# Mutating a Minibinder Against a VOC Domain-Containing Protein

The target is a VOC domain-containing protein from Pseudomonadota, and the sequence used may be one domain of it. The site consists mostly of helical surface, together with nearby strands and loops.

Target sequence: MRFTVDRLDHIVLTVRDRIVSASWYQRVLGMDIEEYGRNNRVALSFGGQKINLRPENAEGWETAEGASAGTSDLCFTTAIPSADVIRHLEACGVAVIEGPVARLGALGPITSVYCRDPDGNLIELASYKG

Starting minibinder, 82 residues: GIIRLLLRMLLEFEEARKRYGSPEEQARAMASILERAVGRVSDPREIAYVFRAALAYVRSSYSDPELVEAFRRRAEALLRRQ

Structure prediction before any mutation:
């Protein structure tokens, strides 16, 4: 048997405030908010994947050794053309940092638009269809 | 619980932002929403959290500096009356 992995199932994102982040990701990126566990933990689901929101001050929740809010650089794909992504971000009151700009994604050429989330994480919104 | 109250409040903030055309009107409406949310909470620690979450959300989630500043002034004035 050759060992392989299939796909990224979830990540843990370190955030200053899980409610602020959850609201932003739902409003801006269309993710679904899930509340779970005994400690009122919050997750975001989208595209068969998940982001668990870990508050910076959480105790008893092991995570990356260098974790802190604002250190992530994430790319999400969308079927929405980049011009419409820009219009959506503007309608949400979110600044476009850069884009539309040509990049290379895992499956080939993409057009990308960049913004920042509430903690200053870099968010790339990538369209394979331009 | 407090999580659902906060999520509802922040959704209403966005509805108000889209409804009104000026930063001052938007901030006034959002401050009214915040005041109602605070009125539904009796625990002082939770009240403090509602203010912190509202201020953090607006400051970090909207790019319009007039809206951000107008909301901050109104929210801080409301906090002082608590």
């Amino acid at each position: 048997m050759r060992f392989t992995v299939d796909r990224l199932d979830h990540i843990v994102l370190t955030v200053r405030d899980r409610i602020v982040s959850a609201s932003w990701y739902q409003r801006v990126l269309g993710m679904d908010i899930e509340e779970y566990g005994r400690n009122n933990r919050v997750a975001l689901s989208f595209g068969g994947q998940k982001i668990n929101l870990r508050p910076e001050n959480a105790e008893g929740w092991e995570t990356a050794e260098g974790a802190s809010a604002g250190t992530s650089d994430l790319c999400f794909t969308t079927a929405i053309p980049s011009a419409d992504v820009i219009r959506h971000l503007e309608a949400c009151g979110v600044a476009v940092i850069e884009g539309p700009v040509a990049r290379l994604g895992a499956l080939g050429p993409i057009t990308s638009v960049y913004c920042r989330d509430p903690d200053g994480n870099l968010i790339e919104l990538a369209s394979y269809k331009g | 619980g407090i999580i659902r109250l906060l999520l509802r409040m922040l959704l209403e903030f966005e509805e108000a932002r889209k409804r009104y055309g000026s930063p001052e009107e938007q901030a006034r409406a959002m401050a009214s929403i915040l005041e109602r949310a605070v009125g539904r909470v009796s625990d002082p620690r939770e009240i403090a959290y509602v203010f912190r979450a509202a201020l953090a959300y607006v400051r970090s989630s909207y790019s319009d500096p007039e809206l951000v500043e107008a909301f901050r002034r109104r929210a801080e004035a409301l906090l002082r009356r608590q």

The binder meets the site mainly through helices 1 and 3, which face target residues including D17, I19, V20, S23 and R27. Every structure here is modelled and every outcome predicted, with nothing measured.

Each step mutates the working design, meaning the best design so far. Target residues are labelled as such, and all others belong to the binder.

## Step 1: L7F and L10W

Problem: What happens when two helix 1 leucines become aromatic through L7F and L10W?

Solution: Computed binding goes down sharply, and both leucines stay. L7 rests against target I19 and I33, and L10 against target S23, whereas the mutant cannot be placed reliably. Crowding is plausible, but this step cannot assign it to either mutation.

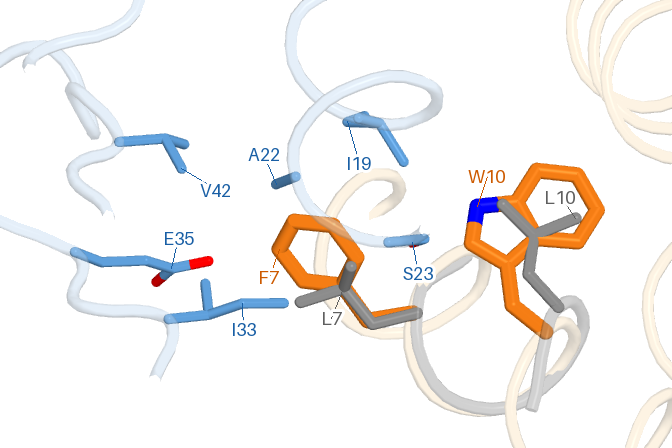
L7F and L10W near target I19, S23 and I33, with old side chains gray, new ones orange and target residues blue. Here and below, any dashes link polar atoms that lie close in one sampled model; a bond that most other predictions lack is treated as absent in the text.

## Step 2: L7W

Problem: How does L7W, which puts the largest aromatic side chain on helix 1, fare?

Solution: It is computed to be unfavorable and is dropped. Tryptophan keeps leucine's contacts with target I19 and I33, reaches target A22 and S23, and hydrogen-bonds to target E35. These gains do not explain the decline, though the bulky ring may fit with some strain.

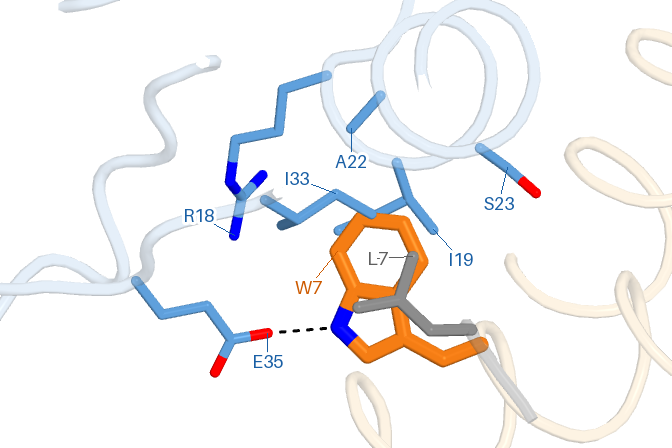
L7W among target I19, A22, S23, I33 and E35.

## Step 3: R4H and L7N

Problem: What follows from pairing R4H with L7N on helix 1?

Solution: The modelled interface deteriorates greatly, so neither is kept. H4 loses arginine's glancing contact with target E35. N7 trades packing against target I19 and I33 for hydrogen bonds to target S23 and Q26. Those bonds probably repay lost hydrophobic contact poorly, although R4H may contribute.

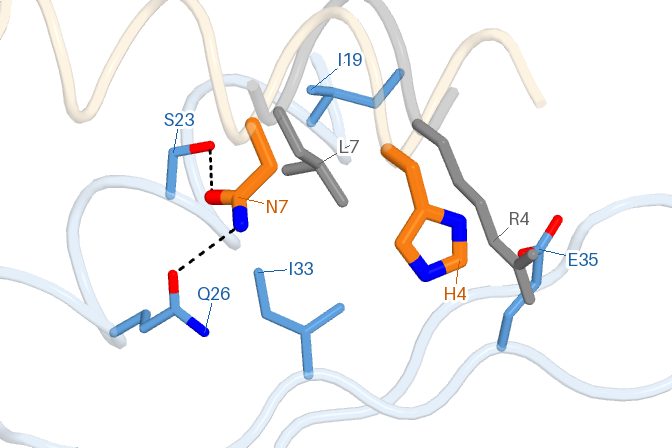
L7N and R4H with target I19, S23, Q26, I33 and E35.

## Step 4: R4K and Y57D

Problem: R4K keeps a positive charge on helix 1, while Y57D adds a negative one to helix 3. What results?

Solution: By the model, this mutant is far less likely to bind, and it is set aside. R4 only grazes target E35, but Y57 lies across target V20, S23 and W24 and hydrogen-bonds to target R27. No dependable pose remains, plausibly because a short, charged aspartate cannot cover that surface.

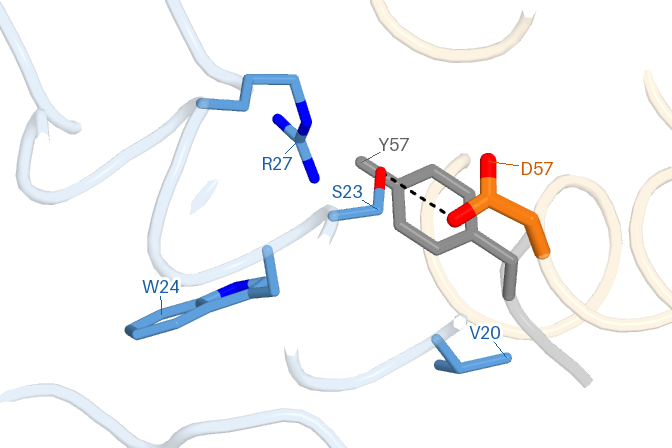
Y57D beside target V20, S23, W24 and R27.

## Step 5: A53G

Problem: A53G removes one methyl group from helix 3. Does it matter?

Solution: It is predicted to diminish binding severely, so alanine stays. A53 only brushes target D17 and V20, yet the mutant has no trustworthy placement. Such light contacts hardly explain this; glycine's flexibility may destabilize the helix.

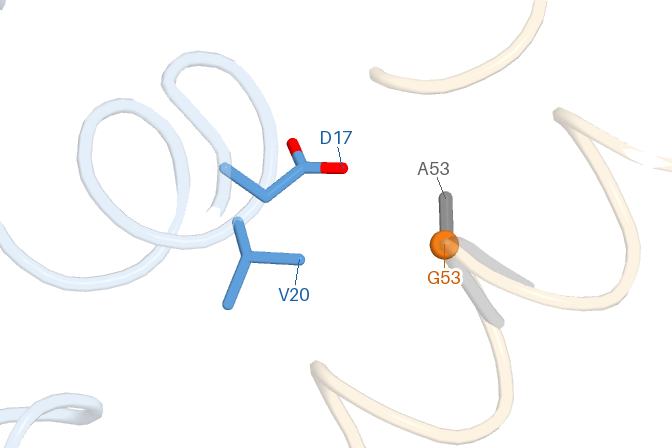
A53G laid onto the earlier design's pose, near target D17 and V20.

## Step 6: E14Q and Y62L

Problem: What comes of E14Q on helix 1 together with Y62L in the loop after helix 3?

Solution: The pair is computed to be highly unfavorable and is discarded. Both original residues lean on target R27, with E14 also forming a salt bridge. The mutant docks without confidence, perhaps because that arginine loses a countercharge and an aromatic neighbor at once.

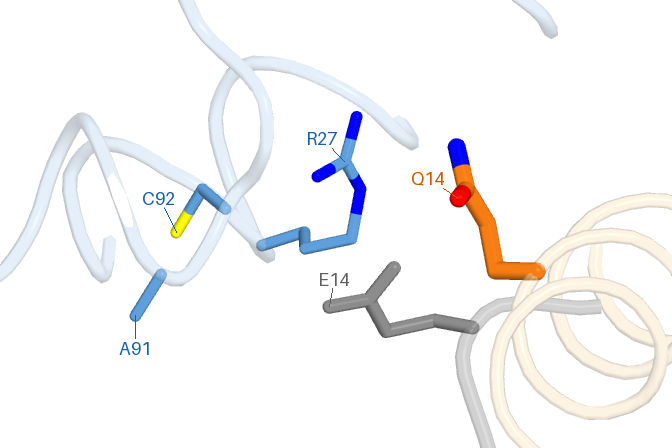
E14Q near target R27, A91 and C92.

## Step 7: R4K

Problem: What does R4K on helix 1 do by itself?

Solution: Computed binding is essentially unchanged, and R4 stays. Lysine skims target E35 just as arginine does. This points to Y57D as the damaging mutation in step 4.

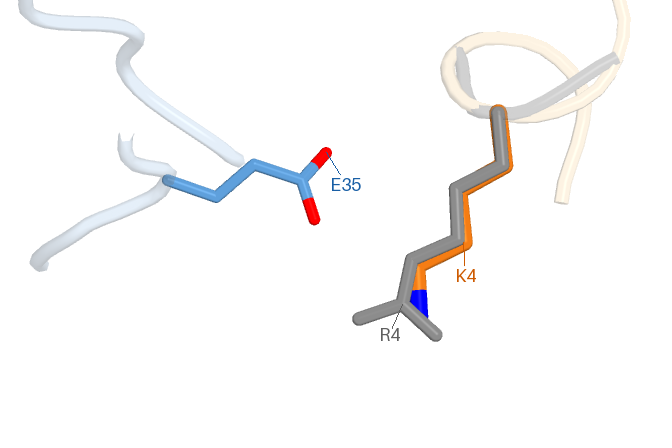
R4K next to target E35.

## Step 8: L11R and Y49R

Problem: How does the design respond to two new arginines, L11R on helix 1 and Y49R on helix 3?

Solution: The modelled interface improves, and both enter the working design. Position 11 makes no lasting target contact before or after. Y49 touches and hydrogen-bonds to target D17, whereas R49 forms a salt bridge with it. Charge pairing is the likelier cause, though this step does not separate the mutations.

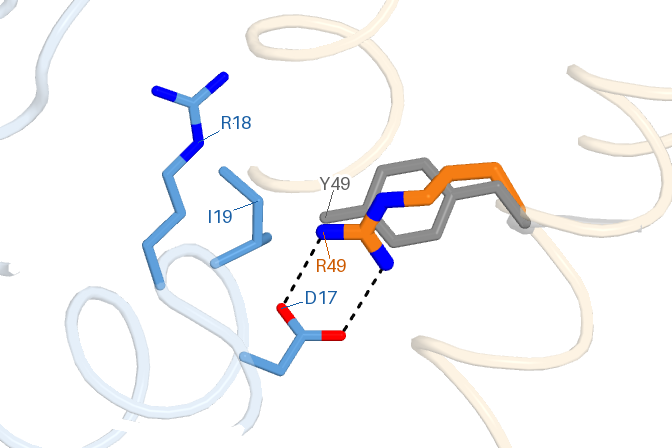
Y49R with target D17, R18 and I19.

## Step 9: R17M and R49M

Problem: What if R17M on helix 1 and R49M on helix 3 replace two charges with methionines?

Solution: Computed binding goes down steeply, and both arginines stay. M17 loses the hydrogen bond to the backbone of target A91, while M49 gives up the bridge to target D17 and merely grazes target R18. The binder shifts: I3 reaches target V42, and L7 moves from target I19 to target S23, which L10 and Y57 leave. One or both arginines may help hold the helices in register.

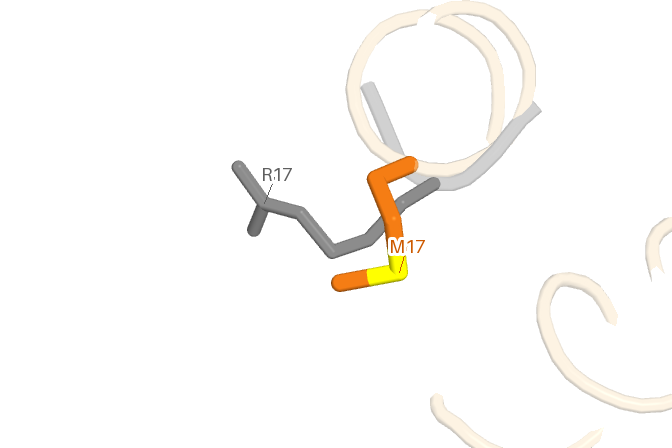
R17M with the old binder laid onto the new pose and no target residue close enough to draw.

## Step 10: Y57V

Problem: Y57V puts a small hydrophobic side chain on helix 3. What is the effect?

Solution: The mutant is much less likely to bind, by the model, and is dropped. Valine contacts target I19, V20 and S23 but lacks tyrosine's reach to target W24 and R27. The bridge from E14 to target R27 also breaks, and R49 nears the like-charged target R18. A new bridge from R4 to target E35 apparently cannot compensate. As with Y57D, the missing ring and hydroxyl seem decisive.

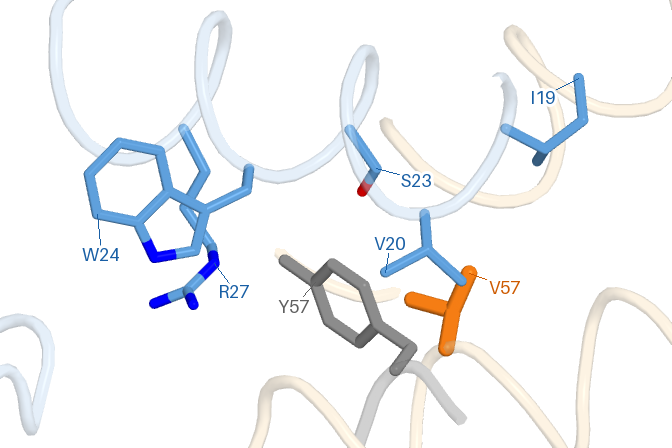
Y57V against target I19, V20, S23, W24 and R27.

## Step 11: S61E

Problem: What does S61E, an added acid at the end of helix 3, bring?

Solution: It is predicted to diminish binding greatly, so serine remains. S61 hydrogen-bonds to target R27 through its backbone, and the mutant finds no convincing pose. Although glutamate could attract arginine, there may be room here only for a small side chain.

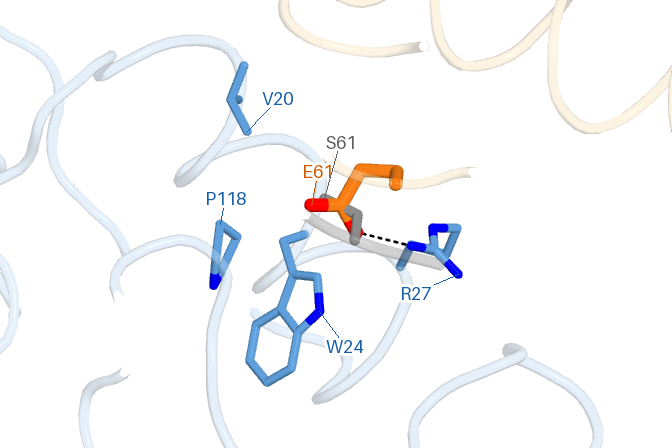
S61E amid target V20, W24, R27 and P118.

## Step 12: L7F

Problem: How does L7F fare on helix 1 with L10 left in place?

Solution: Computed binding goes up, and F7 joins the working design. The ring retains target I19 and I33 and adds target A22, although I3 lets go of target E35. Phenylalanine seems to fill this hydrophobic patch better than leucine without tryptophan's excess bulk. That casts suspicion on L10W in step 1, though the background differs.

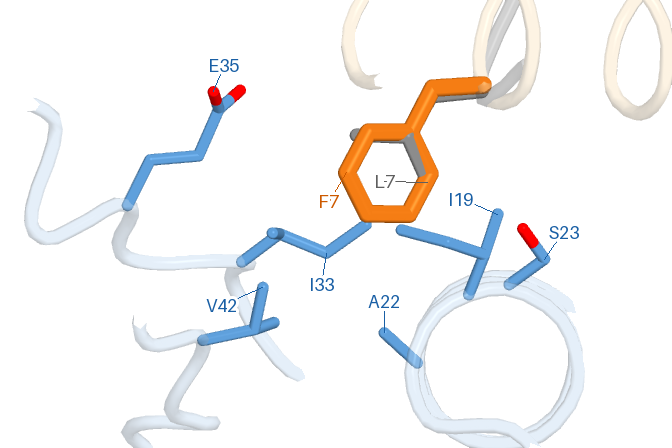
L7F among target I19, A22, S23 and I33.

## Step 13: E14G and A48E

Problem: E14G removes an acid from helix 1, and A48E adds one to helix 3. What is the balance?

Solution: The modelled interface deteriorates, and neither is kept. G14 has no salt bridge and scarcely meets target R27, while position 48 makes no steady contact in either form. L10 also leaves target I19, and R17 leaves target C92. The lost bridge is a likely cause, but helix flexibility or A48E could contribute.

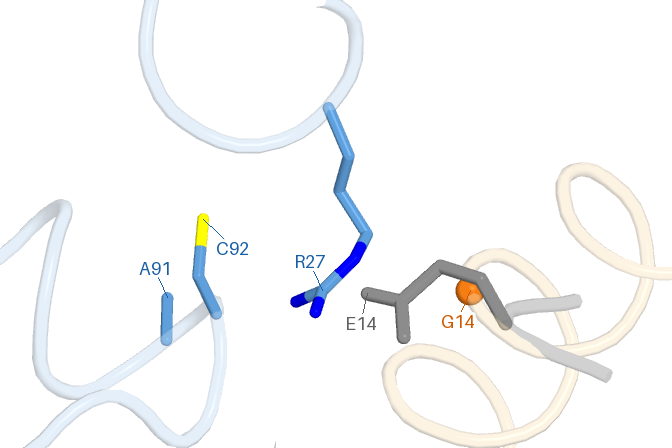
E14G beside target R27, A91 and C92.

## Step 14: R4K and R17W

Problem: What happens when R4K and R17W replace two helix 1 arginines?

Solution: The combination is computed to be unfavorable and is discarded. In the working design R4 now forms a salt bridge with target E35, which K4 does not hold. W17 lies against target C92 and G93 and removes a like charge near target R27, but forfeits the hydrogen bond to the backbone of target A91. Either polar loss could be responsible.

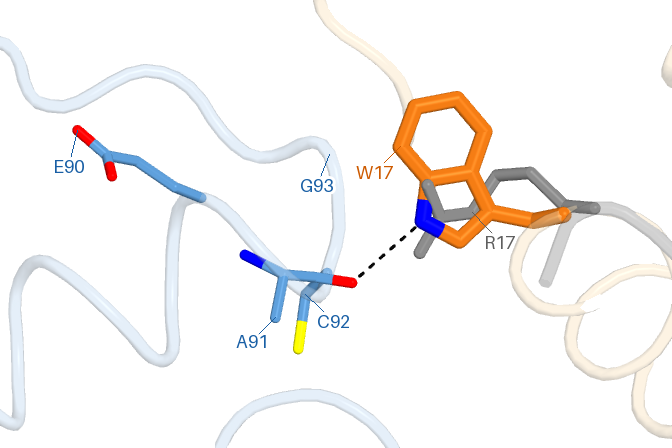
R17W near target E90, A91, C92 and G93.

## Step 15: E14Q

Problem: E14Q alone keeps this helix 1 residue's size but removes its charge. What follows?

Solution: Computed binding goes down, so E14 stays. Glutamine still rests on target R27 but cannot form the salt bridge. R17 also loses target C92, and Y57 loses target W24. Together with step 13, this suggests that the negative charge itself matters.

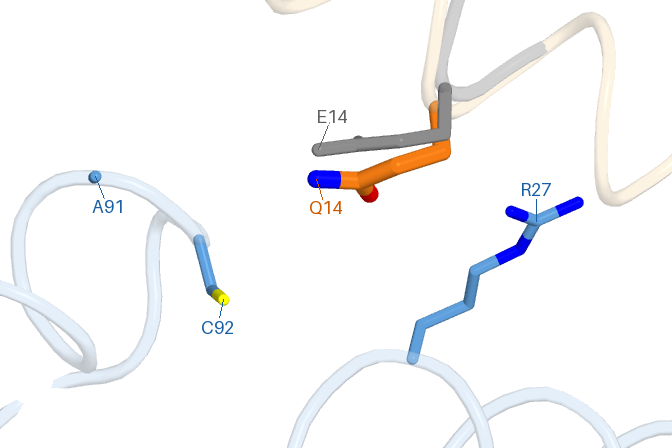
E14Q with target R27, A91 and C92.

## Step 16: G21S

Problem: What does G21S do in the loop after helix 1?

Solution: Predicted binding holds about level, and glycine is retained. Neither residue has a persistent target contact, which probably explains the indifference.

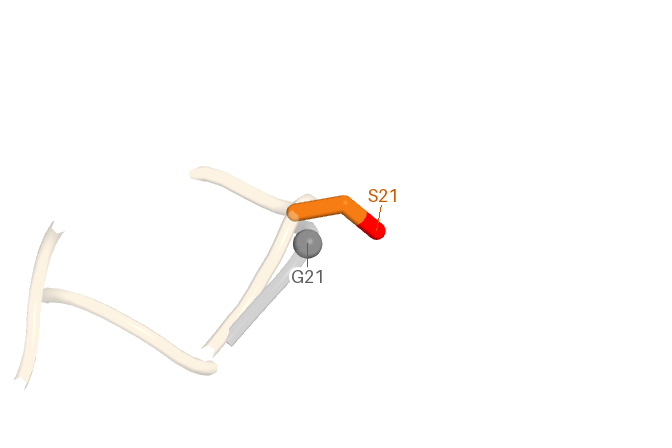
G21S, with no target residue near enough to be drawn.

## Step 17: E14R and S61Q

Problem: How does the charge reversal E14R on helix 1 combine with S61Q on helix 3?

Solution: The model makes binding far less likely, and both are rejected. E14 and S61 each engage target R27, while the mutant has no reliable pose. R14 may repel that arginine, and Q61 may crowd it as proposed for E61, but their shares cannot be separated.

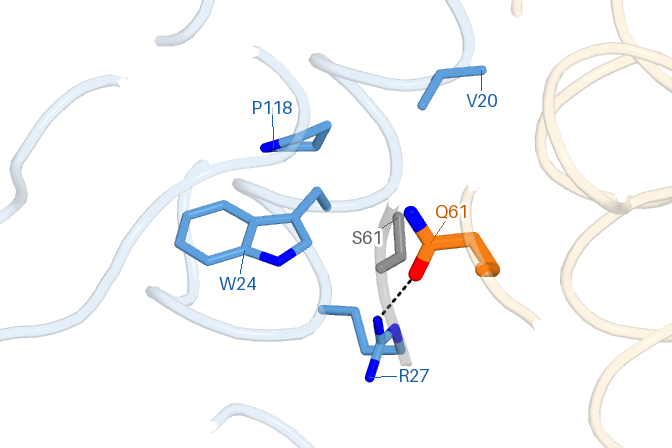
S61Q amid target V20, W24, R27 and P118.

## Step 18: R49Y

Problem: What if R49Y restores the original helix 3 tyrosine while R11 remains?

Solution: The reversion is predicted to diminish binding, so R49 stays. The salt bridge to target D17 gives way to packing and a hydrogen bond, and L10 loses target I19. This isolates position 49 and supports charge pairing as the explanation for step 8.

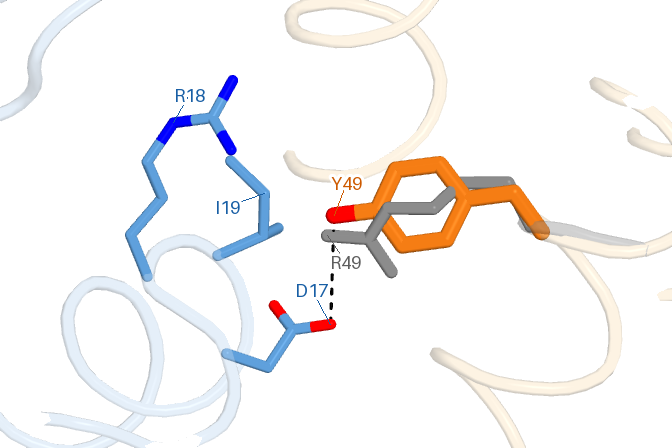
R49Y beside target D17, R18 and I19.

## Step 19: I3V

Problem: I3V trims one carbon near the start of helix 1. What changes?

Solution: The mutation is computed to be roughly neutral, and I3 is kept. Valine touches target I19 and N40 as isoleucine does, so the extra carbon appears dispensable.

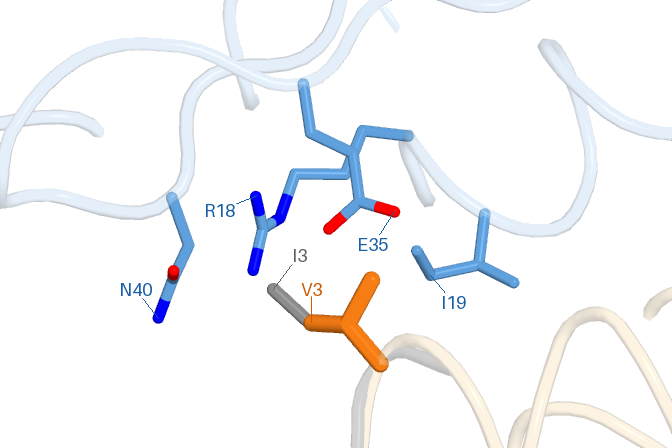
I3V near target R18, I19, E35 and N40.

## The resulting design

The best design overall is the one from step 12, carrying L7F, L11R and Y49R. It is predicted to bind far better than the starting design, and its interface is modelled with confidence.

Final sequence: GIIRLLFRMLREFEEARKRYGSPEEQARAMASILERAVGRVSDPREIARVFRAALAYVRSSYSDPELVEAFRRRAEALLRRQ

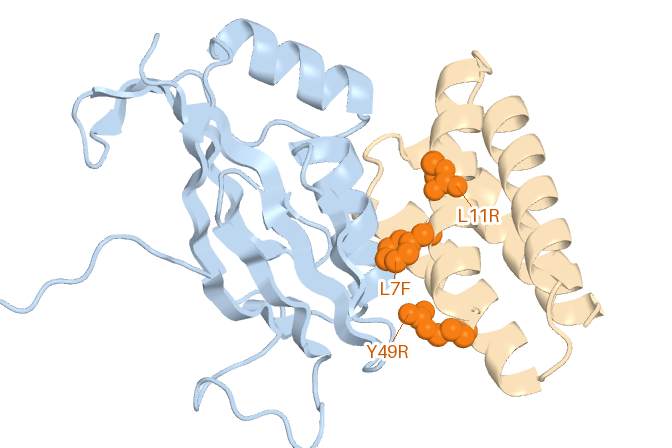
The whole final complex, with the target pale blue, the binder pale orange and side chains that differ from the start as orange spheres.

## What this target wants from a binder

Along helix 1, the predictions favor hydrophobic side chains around target I19. Phenylalanine is the best residue tried at position 7, where it also covers target A22 and I33. L6 and L10 flank it, and either isoleucine or valine serves at position 3.

Around target R27, they favor an acid at position 14, a small serine at 61 and a tyrosine at 57, whose ring spans target V20, S23 and W24. Y62 also rests on that arginine, while S60 meets target P118 and S63 meets target G93 and A95. Elsewhere, arginine at 49 is preferred opposite target D17. R4 pairs with target E35 and R17 bonds to the backbone of target A91, though the case for keeping these two rests on paired mutations.

The predictions argue against tryptophan at 7, glycine at 53, shrinking Y57, enlarging S61 and removing the charge at 14 or 49. Less directly, they disfavor a polar residue at 7 and tryptophan at 10. Matching size and charge to each patch appears to count for more than simply adding contacts.